# Mutations at the interface of a minibinder and a DUF2442 protein

The target was a DUF2442 domain-containing protein from Bacteroidota.

Target sequence: MGENTRAKDKGEKRKNHQKNVNLQVVTAKWIEGYKIQIGFNDVSQQLVDFGPYLATHSHPYIDPYKELDQFKTFHIDRGNLVWGEDWDMIFPTWKLHRGYL

Starting binder sequence: SERIKKMIEKAKKVIKGNMTPEEWAEELRKEVSKMNPEEAIDFLMDLLQEVQNLEVDEDDEEEEKAELLFFEIVREISIAKKIKAKLEKELQQQ

Here is the predicted structure of the unmutated complex.
Amino acid sequence: MGENTRAKDKGEKRKNHQKNVNLQVVTAKWIEGYKIQIGFNDVSQQLVDFGPYLATHSHPYIDPYKELDQFKTFHIDRGNLVWGEDWDMIFPTWKLHRGYL
Amino acid sequence: SERIKKMIEKAKKVIKGNMTPEEWAEELRKEVSKMNPEEAIDFLMDLLQEVQNLEVDEDDEEEEKAELLFFEIVREISIAKKIKAKLEKELQQQ
Repeated sequence: MGENTRAKDKGEKRKNHQKNVNLQVVTAKWIEGYKIQIGFNDVSQQLVDFGPYLATHSHPYIDPYKELDQFKTFHIDRGNLVWGEDWDMIFPTWKLHRGYL
Repeated sequence: SERIKKMIEKAKKVIKGNMTPEEWAEELRKEVSKMNPEEAIDFLMDLLQEVQNLEVDEDDEEEEKAELLFFEIVREISIAKKIKAKLEKELQQQ
């Protein structure tokens, strides 16, 4: 029987397998431009470029963060990478984890 | 916890096309309306994590629905944070 566990860690489906349960951002470091090196609780890292998103989206909550000094004010809040104390701009953690928005 | 389970079961219906994101958002607002701002933020942040943990097929339609639910929760978090900040300002002026 042993499917005692075929544990869900095996990740066999097309790559979306095991969307890391309870995935959390644990580190974030600005690198250059609109690129941030992001570390996750599964010990993985991704260098994510936010420039393409910012260039193709316009909204009063997002637009201030097109200024680089404002973009650099991101922080981590309960495992999410966020801009603004009221969460003006935020992205699903699974998109950050895959490395592109 | 029971509220989170209720909302997650409905989120699965949205992902499968058996409930609209708009209906889900209305249910979310009803649940949030029963809470003070701090309770709402804690509930919404727990719910956000559970929505991010949902297993969805890798077809774009289900991922887009999951993303819609994600942002509905984020909107409610932003609102609750603004209400909390306003109340804290009023208390500091006492």

All structures and binding outcomes described here were predicted by computation, and none was measured.

## Helices 3 and 4 and the loop between them

The first variant changed K to G at position 81, in the binder's helix 4, where the lysine formed a salt bridge with target D77 and lay against target D86 and W87. Predicted binding was weaker than for the starting design, which remained the current lead. Glycine made no lasting contact, and binder L48 also lost touch with W87. Removing the side chain probably cost both a polar partner for D77 and cover for the tryptophan.

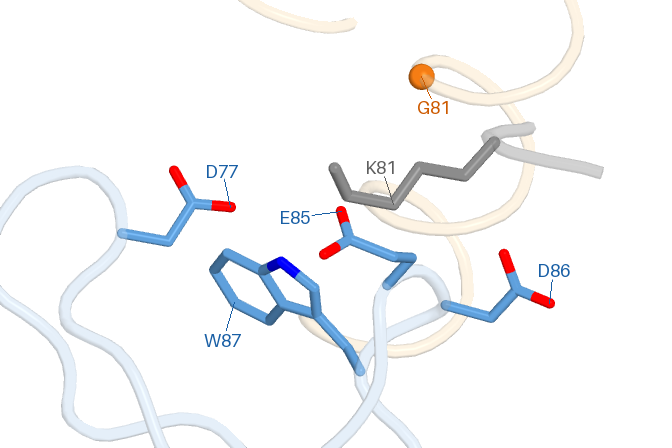
K to G at position 81 near target D77, E85, D86 and W87, with the old side chain in gray, the new in orange and target residues in blue. The close-ups each come from a single predicted structure, whose polar contacts are dashed; the text goes by what most predictions agree on, which may be fewer bonds.

The next mutation was Q to R at position 52, in helix 3. The glutamine hydrogen-bonded to target N80 and to both the side chain and backbone of target T93. This variant was predicted to bind much more weakly, and no reliable complex emerged. Arginine is longer and its side chain only donates hydrogen bonds, so it probably could not replace an amide that both donates and accepts.

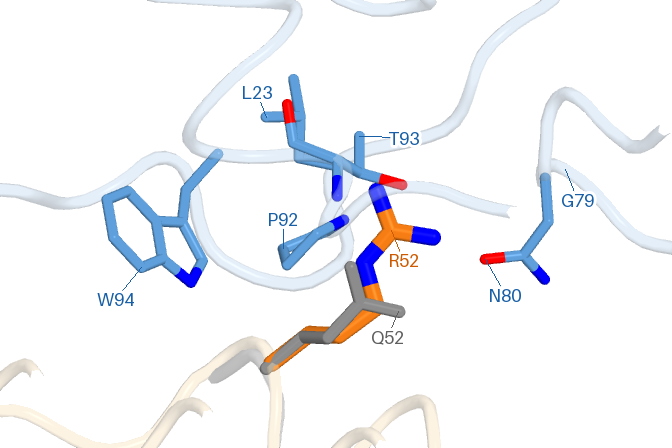
Q to R at position 52, superimposed on the earlier design's pose, with target L23, N80, T93 and W94.

Binder V56, in the loop between helices 3 and 4, had no persistent contact with the target. Changing V to S at position 56 was predicted to improve binding, and this variant became the current lead. Serine made no such contact either, but binder E55 and E67 now rested against target W94. The benefit may have been indirect, with a small polar residue letting the loop settle differently.

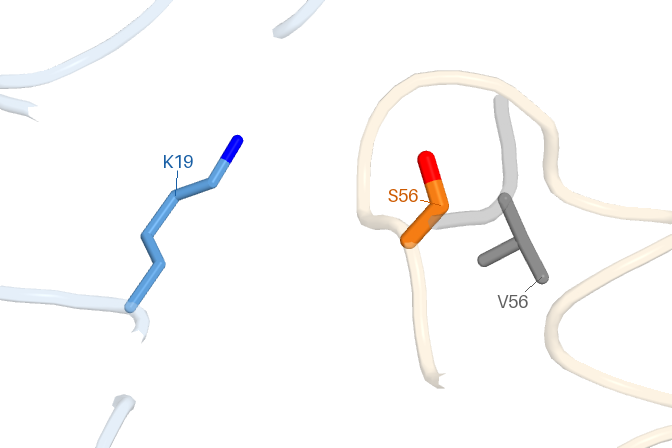
V to S at position 56, with target K19.

## The patch around target D77, R78 and W87

One variant combined M to K at position 45 with D to I at position 60. The methionine, in helix 3, lay against target R78 and W87, while the aspartate, in helix 4, made no regular contact. Predicted binding was weaker. The binder shifted, and its I60 only grazed target R6. K45 kept the methionine's contacts, paired with target D77 and hydrogen-bonded to the backbone of target E85, but brought its positive charge close to R78. That repulsion may have offset the new bonds, although neither mutation was tested alone.

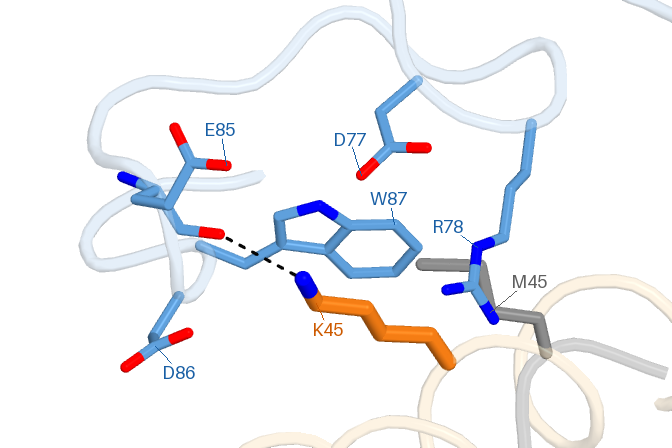
M to K at position 45, with target D77, R78, E85 and W87.

Another pair, M to N at position 45 and K to Y at position 81, replaced the methionine beside target R78 and W87 and the lysine that reached D77, D86 and W87. The variant was predicted to bind more tightly and became the current lead, carrying S56, N45 and Y81. N45 touched only R78, while Y81 hydrogen-bonded to D77 and lay against D86 and W87. Tyrosine plausibly suited the site by offering a hydroxyl to the aspartate and a ring to the tryptophan, but the gain cannot be assigned to either mutation separately.

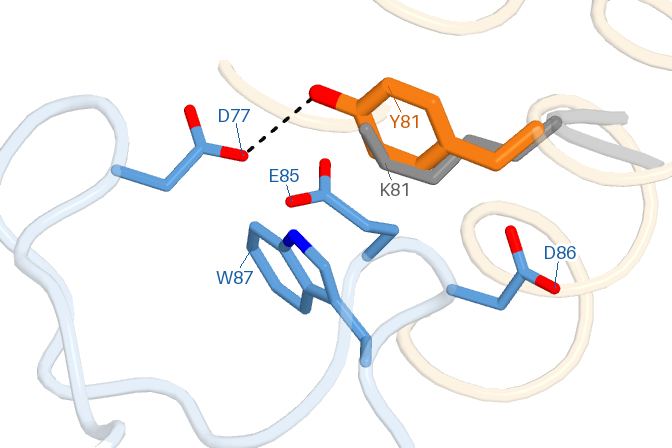
K to Y at position 81, with target D77, E85, D86 and W87.

## The hydrophobic center and the polar rim

The mutations I to Y at position 41 and F to W at position 70 were made together. Binder I41 only brushed target R78, whereas F70, in helix 4, nestled against target I90, F91, P92 and W94. The pair was predicted to impair binding. Y41 gained a hydrogen bond to target D77 and contact with R78, and W70 kept the phenylalanine's partners, but binder Q52 lost its bonds to target N80 and T93. The larger ring may have displaced Q52, though an effect of Y41 cannot be excluded.

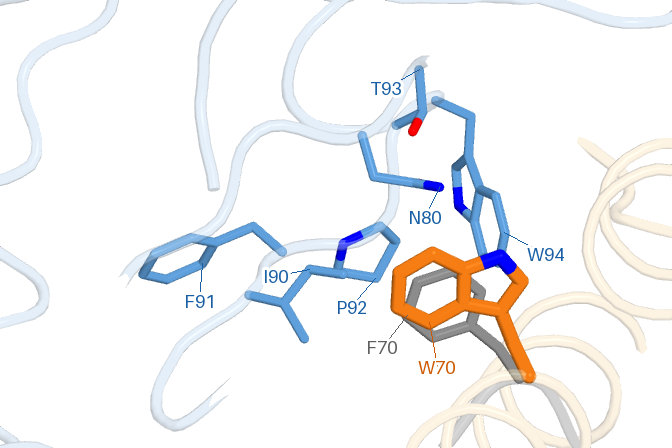
F to W at position 70, with the old binder superimposed on the new pose, near target N80, I90, F91, P92, T93 and W94.

Binder Q49, in helix 3, lay against target N22 and hydrogen-bonded to the backbone of target L23. With Q to L at position 49, predicted binding was essentially unchanged, so the current lead was kept. Leucine contacted target N22 and Q24, and this packing may have compensated for the missing hydrogen bond.

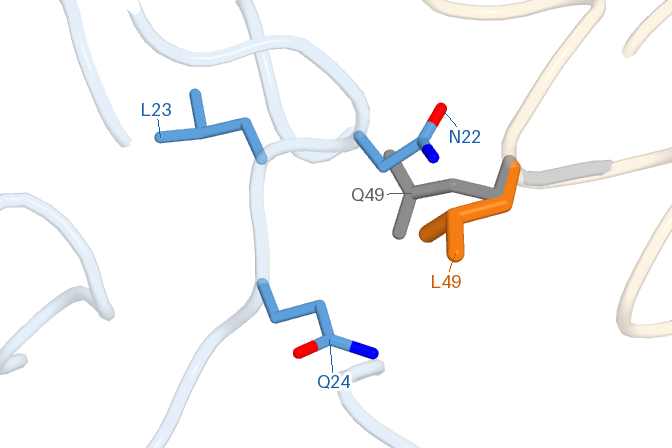
Q to L at position 49, with the old binder superimposed on the new pose, near target N22, L23 and Q24.

The mutation F to N at position 70 removed the ring that met target I90, F91, P92 and W94. Predicted binding was far weaker, and the binder could not be placed with confidence. A small polar amide was presumably unable to cover this broad nonpolar surface.

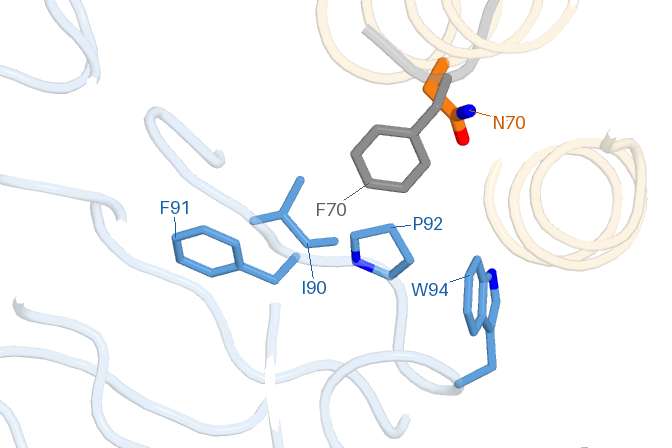
F to N at position 70, with target I90, F91, P92 and W94.

The same ring was exchanged in the next variant, F to K at position 70. This too was predicted to impair binding severely, leaving no dependable pose. Lysine has a long aliphatic stem, but it lacks a flat face and would probably have placed a charge among nonpolar residues.

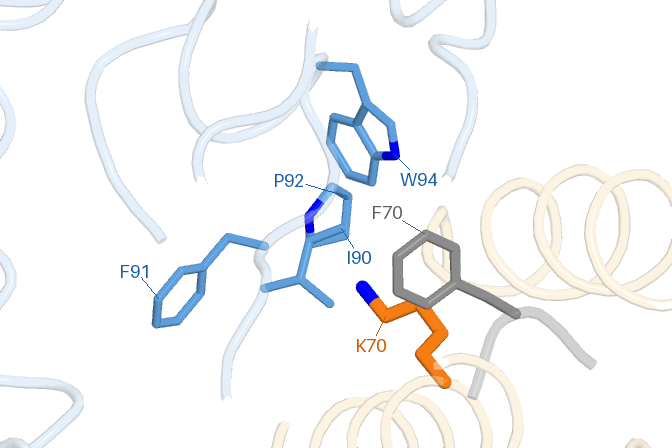
F to K at position 70, with target I90, F91, P92 and W94.

Next, P to I at position 21 accompanied Q to L at position 49. The proline, in binder helix 2, had no sustained contact, while the glutamine met target N22 and L23. Predicted binding stayed about level, and neither mutation was retained. I21 made no sustained contact either, and L49 again lay against N22 and Q24. Binder Q52 lost its bond to target N80 and binder E63 its salt bridge with target R98, suggesting that these contacts were not individually essential.

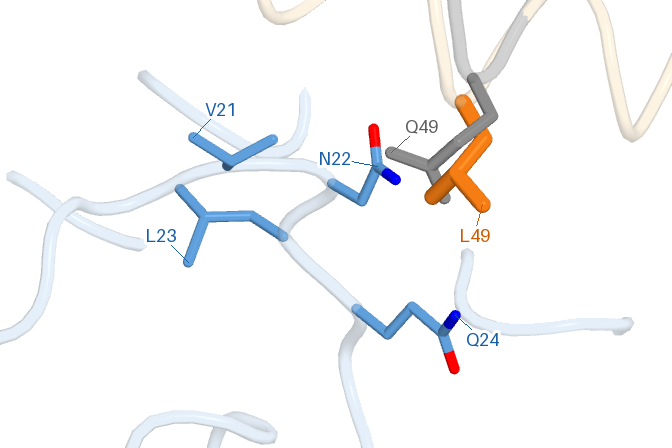
Q to L at position 49, with target V21, N22, L23 and Q24.

In the binder's loop, E to P at position 55 replaced a glutamate that leaned on target W94. The variant was predicted to bind about as well as the current lead and was not adopted. Proline also lay against W94, so this contact apparently did not require a negative charge.

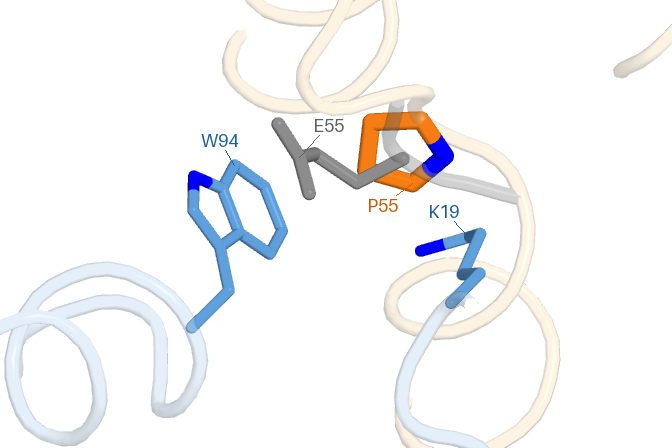
E to P at position 55, with target K19 and W94.

Two mutations then introduced longer side chains: N to Q at position 53 and S to N at position 78. Binder N53 touched target V21 and hydrogen-bonded to N22, while binder S78 bonded to the backbone of target D86. Together they were predicted to impair binding. Q53 touched N22 without the hydrogen bond and no longer met V21. N78 bonded to the backbones of D86 and W87, but binder V74 lost contact with W87. Either longer side chain may have disturbed a close fit.

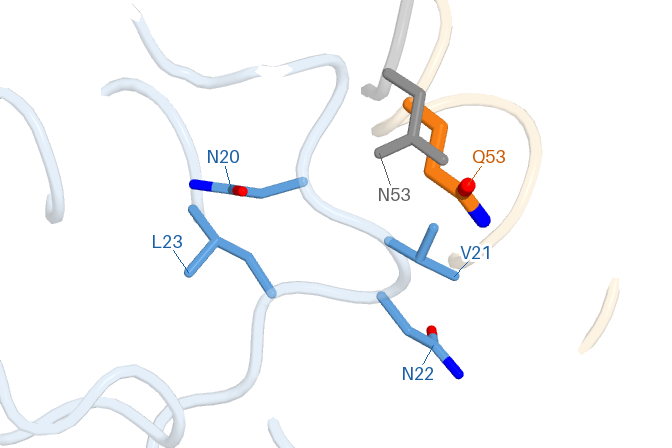
N to Q at position 53, with target N20, V21, N22 and L23.

Binder V74, in helix 4, contacted target W87 and I90. Changing V to A at position 74 made little difference to predicted binding, and valine was kept. Alanine still touched W87, while binder F71 now reached I90, perhaps making up for the smaller side chain.

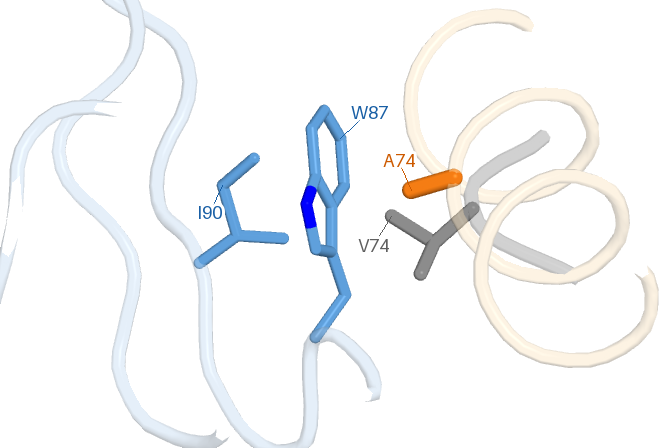
V to A at position 74, with target W87 and I90.

## Helix 3 and its neighboring contacts

The mutation Q to N at position 49 shortened the side chain that met target N22 and the L23 backbone. This variant was predicted to bind more weakly. Asparagine only skimmed target N22, Q24, R78 and N80, and binder N53 lost its hydrogen bond to N22. Since leucine had been tolerated, the likely problem was that asparagine offered neither glutamine's reach nor leucine's nonpolar packing.

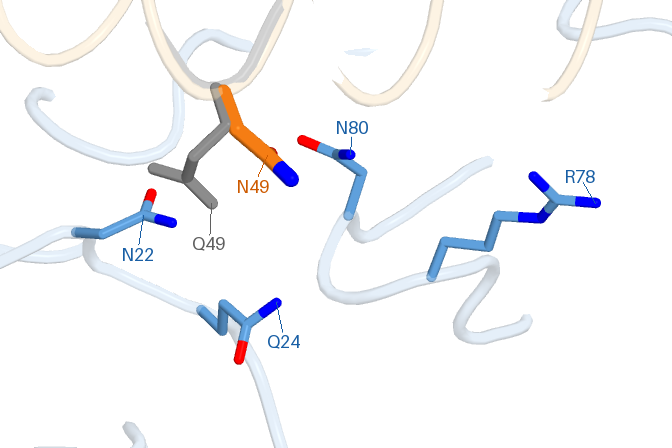
Q to N at position 49, with the old binder superimposed on the new pose, near target N22, Q24, R78 and N80.

Binder L48, in helix 3, rested against target W87. With L to F at position 48, predicted binding was much weaker, and no credible bound arrangement was found. The rigid, bulkier ring may not have fitted the space beside the tryptophan.

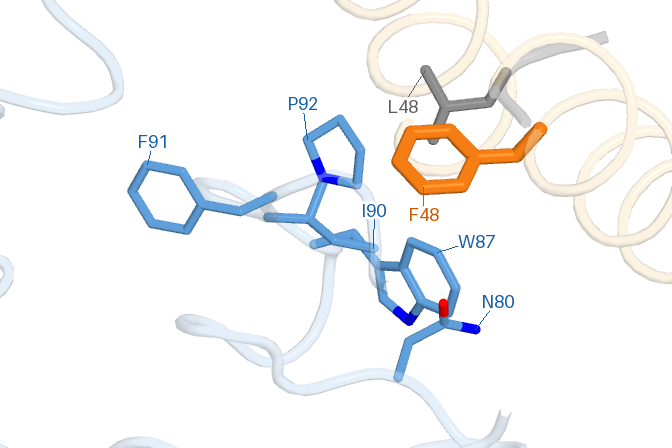
L to F at position 48, with target N80, W87, I90, F91 and P92.

The mutation L to A at position 48 instead trimmed the side chain that met target W87. It was also predicted to impair binding greatly, again without a reliable pose. Alanine probably left a cavity. As both a larger and a smaller nonpolar residue fared badly, size and shape appeared to matter here.

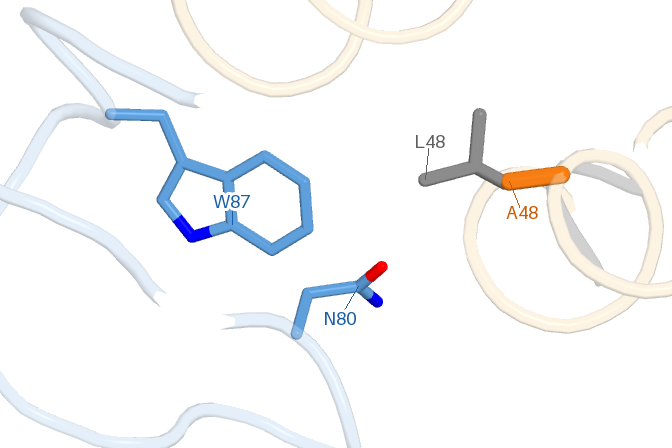
L to A at position 48, superimposed on the earlier design's pose, with target N80 and W87.

In the current lead, binder Q52 hydrogen-bonded to target N80 and T93 and also touched W94. After the change of Q to M at position 52, predicted binding was weaker. Methionine lay against T93 and W94 but formed none of the hydrogen bonds. Its similar size may explain why the loss was milder than with arginine, while both results suggested a preference for the amide.

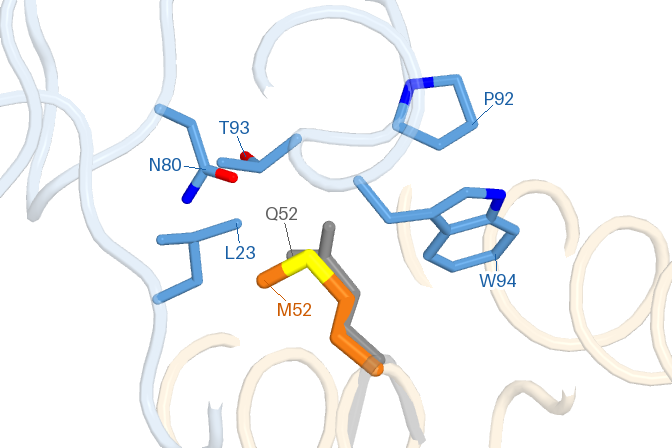
Q to M at position 52, with target L23, N80, T93 and W94.

A further variant joined Q to L at position 49 with E to P at position 55, replacing residues that contacted target N22 and L23, and target W94, respectively. Although each mutation had been neutral alone, the combination was predicted to bind far more weakly. The binder shifted, L49 moved onto target N80 and W87, and P55 left W94. Binder L48 lost contact with W87, and binder D42 its salt bridge with target R78. The contacts did not reveal why the mutations conflicted.

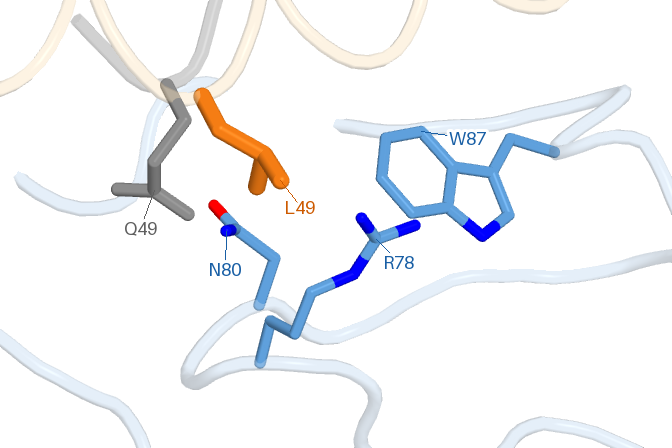
Q to L at position 49, with the old binder superimposed on the new pose, near target R78, N80 and W87.

The mutations N to F at position 53 and Y to R at position 81 altered separate parts of the interface. Binder N53 touched target V21 and bonded to N22, while Y81 bonded to target D77 and covered D86 and W87. Predicted binding was much weaker. F53 lay against V21 and N22 without a hydrogen bond. R81 formed a salt bridge with D77, bonded to the backbone of target E85 and touched W87, but no longer D86. Losing the N22 bond or the tyrosine ring may have contributed, but the effects could not be separated.

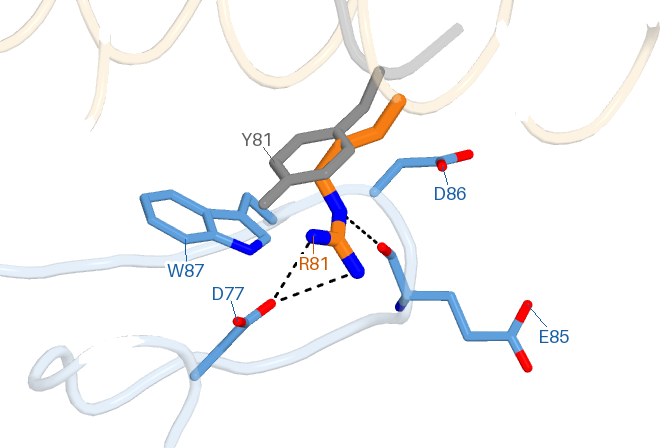
Y to R at position 81, with target D77, E85, D86 and W87.

## What the target favored

The best design overall carried V to S at position 56, M to N at position 45 and K to Y at position 81. It was predicted to bind more tightly than the starting design, with a confidently modelled interface.

Final binder sequence: SERIKKMIEKAKKVIKGNMTPEEWAEELRKEVSKMNPEEAIDFLNDLLQEVQNLESDEDDEEEEKAELLFFEIVREISIAYKIKAKLEKELQQQ

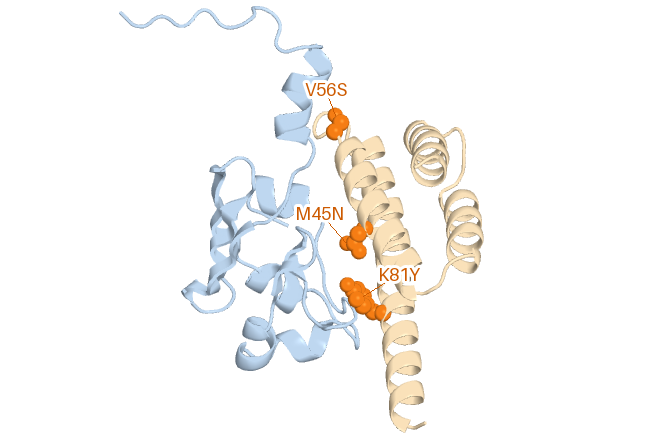
The final complex, with the target in pale blue, the binder in pale orange and side chains that differ from the start as orange spheres.

The predictions favored a closely fitted nonpolar center, with leucine at binder position 48 against target W87 and phenylalanine at 70 against target I90, F91, P92 and W94. Beside these, they favored glutamine at 52, bonding to target N80 and T93. Changing size at 48, placing a polar or charged residue at 70 and introducing arginine at 52 were the most damaging single mutations.

At the rim, the predictions favored a substantial side chain at binder position 81 that could reach target D77 and cover W87, with tyrosine there and asparagine at 45 as the best pairing tried. Serine was preferred to valine at 56. Asparagine at 53 appeared worth keeping for its bond to target N22, and a positive charge at 45 worth avoiding near target R78, although both inferences rested on double mutations. Position 74 accepted alanine, and position 49 accepted leucine but not asparagine. Leucine at 49 and proline at 55, though tolerated separately, were strongly disfavored together.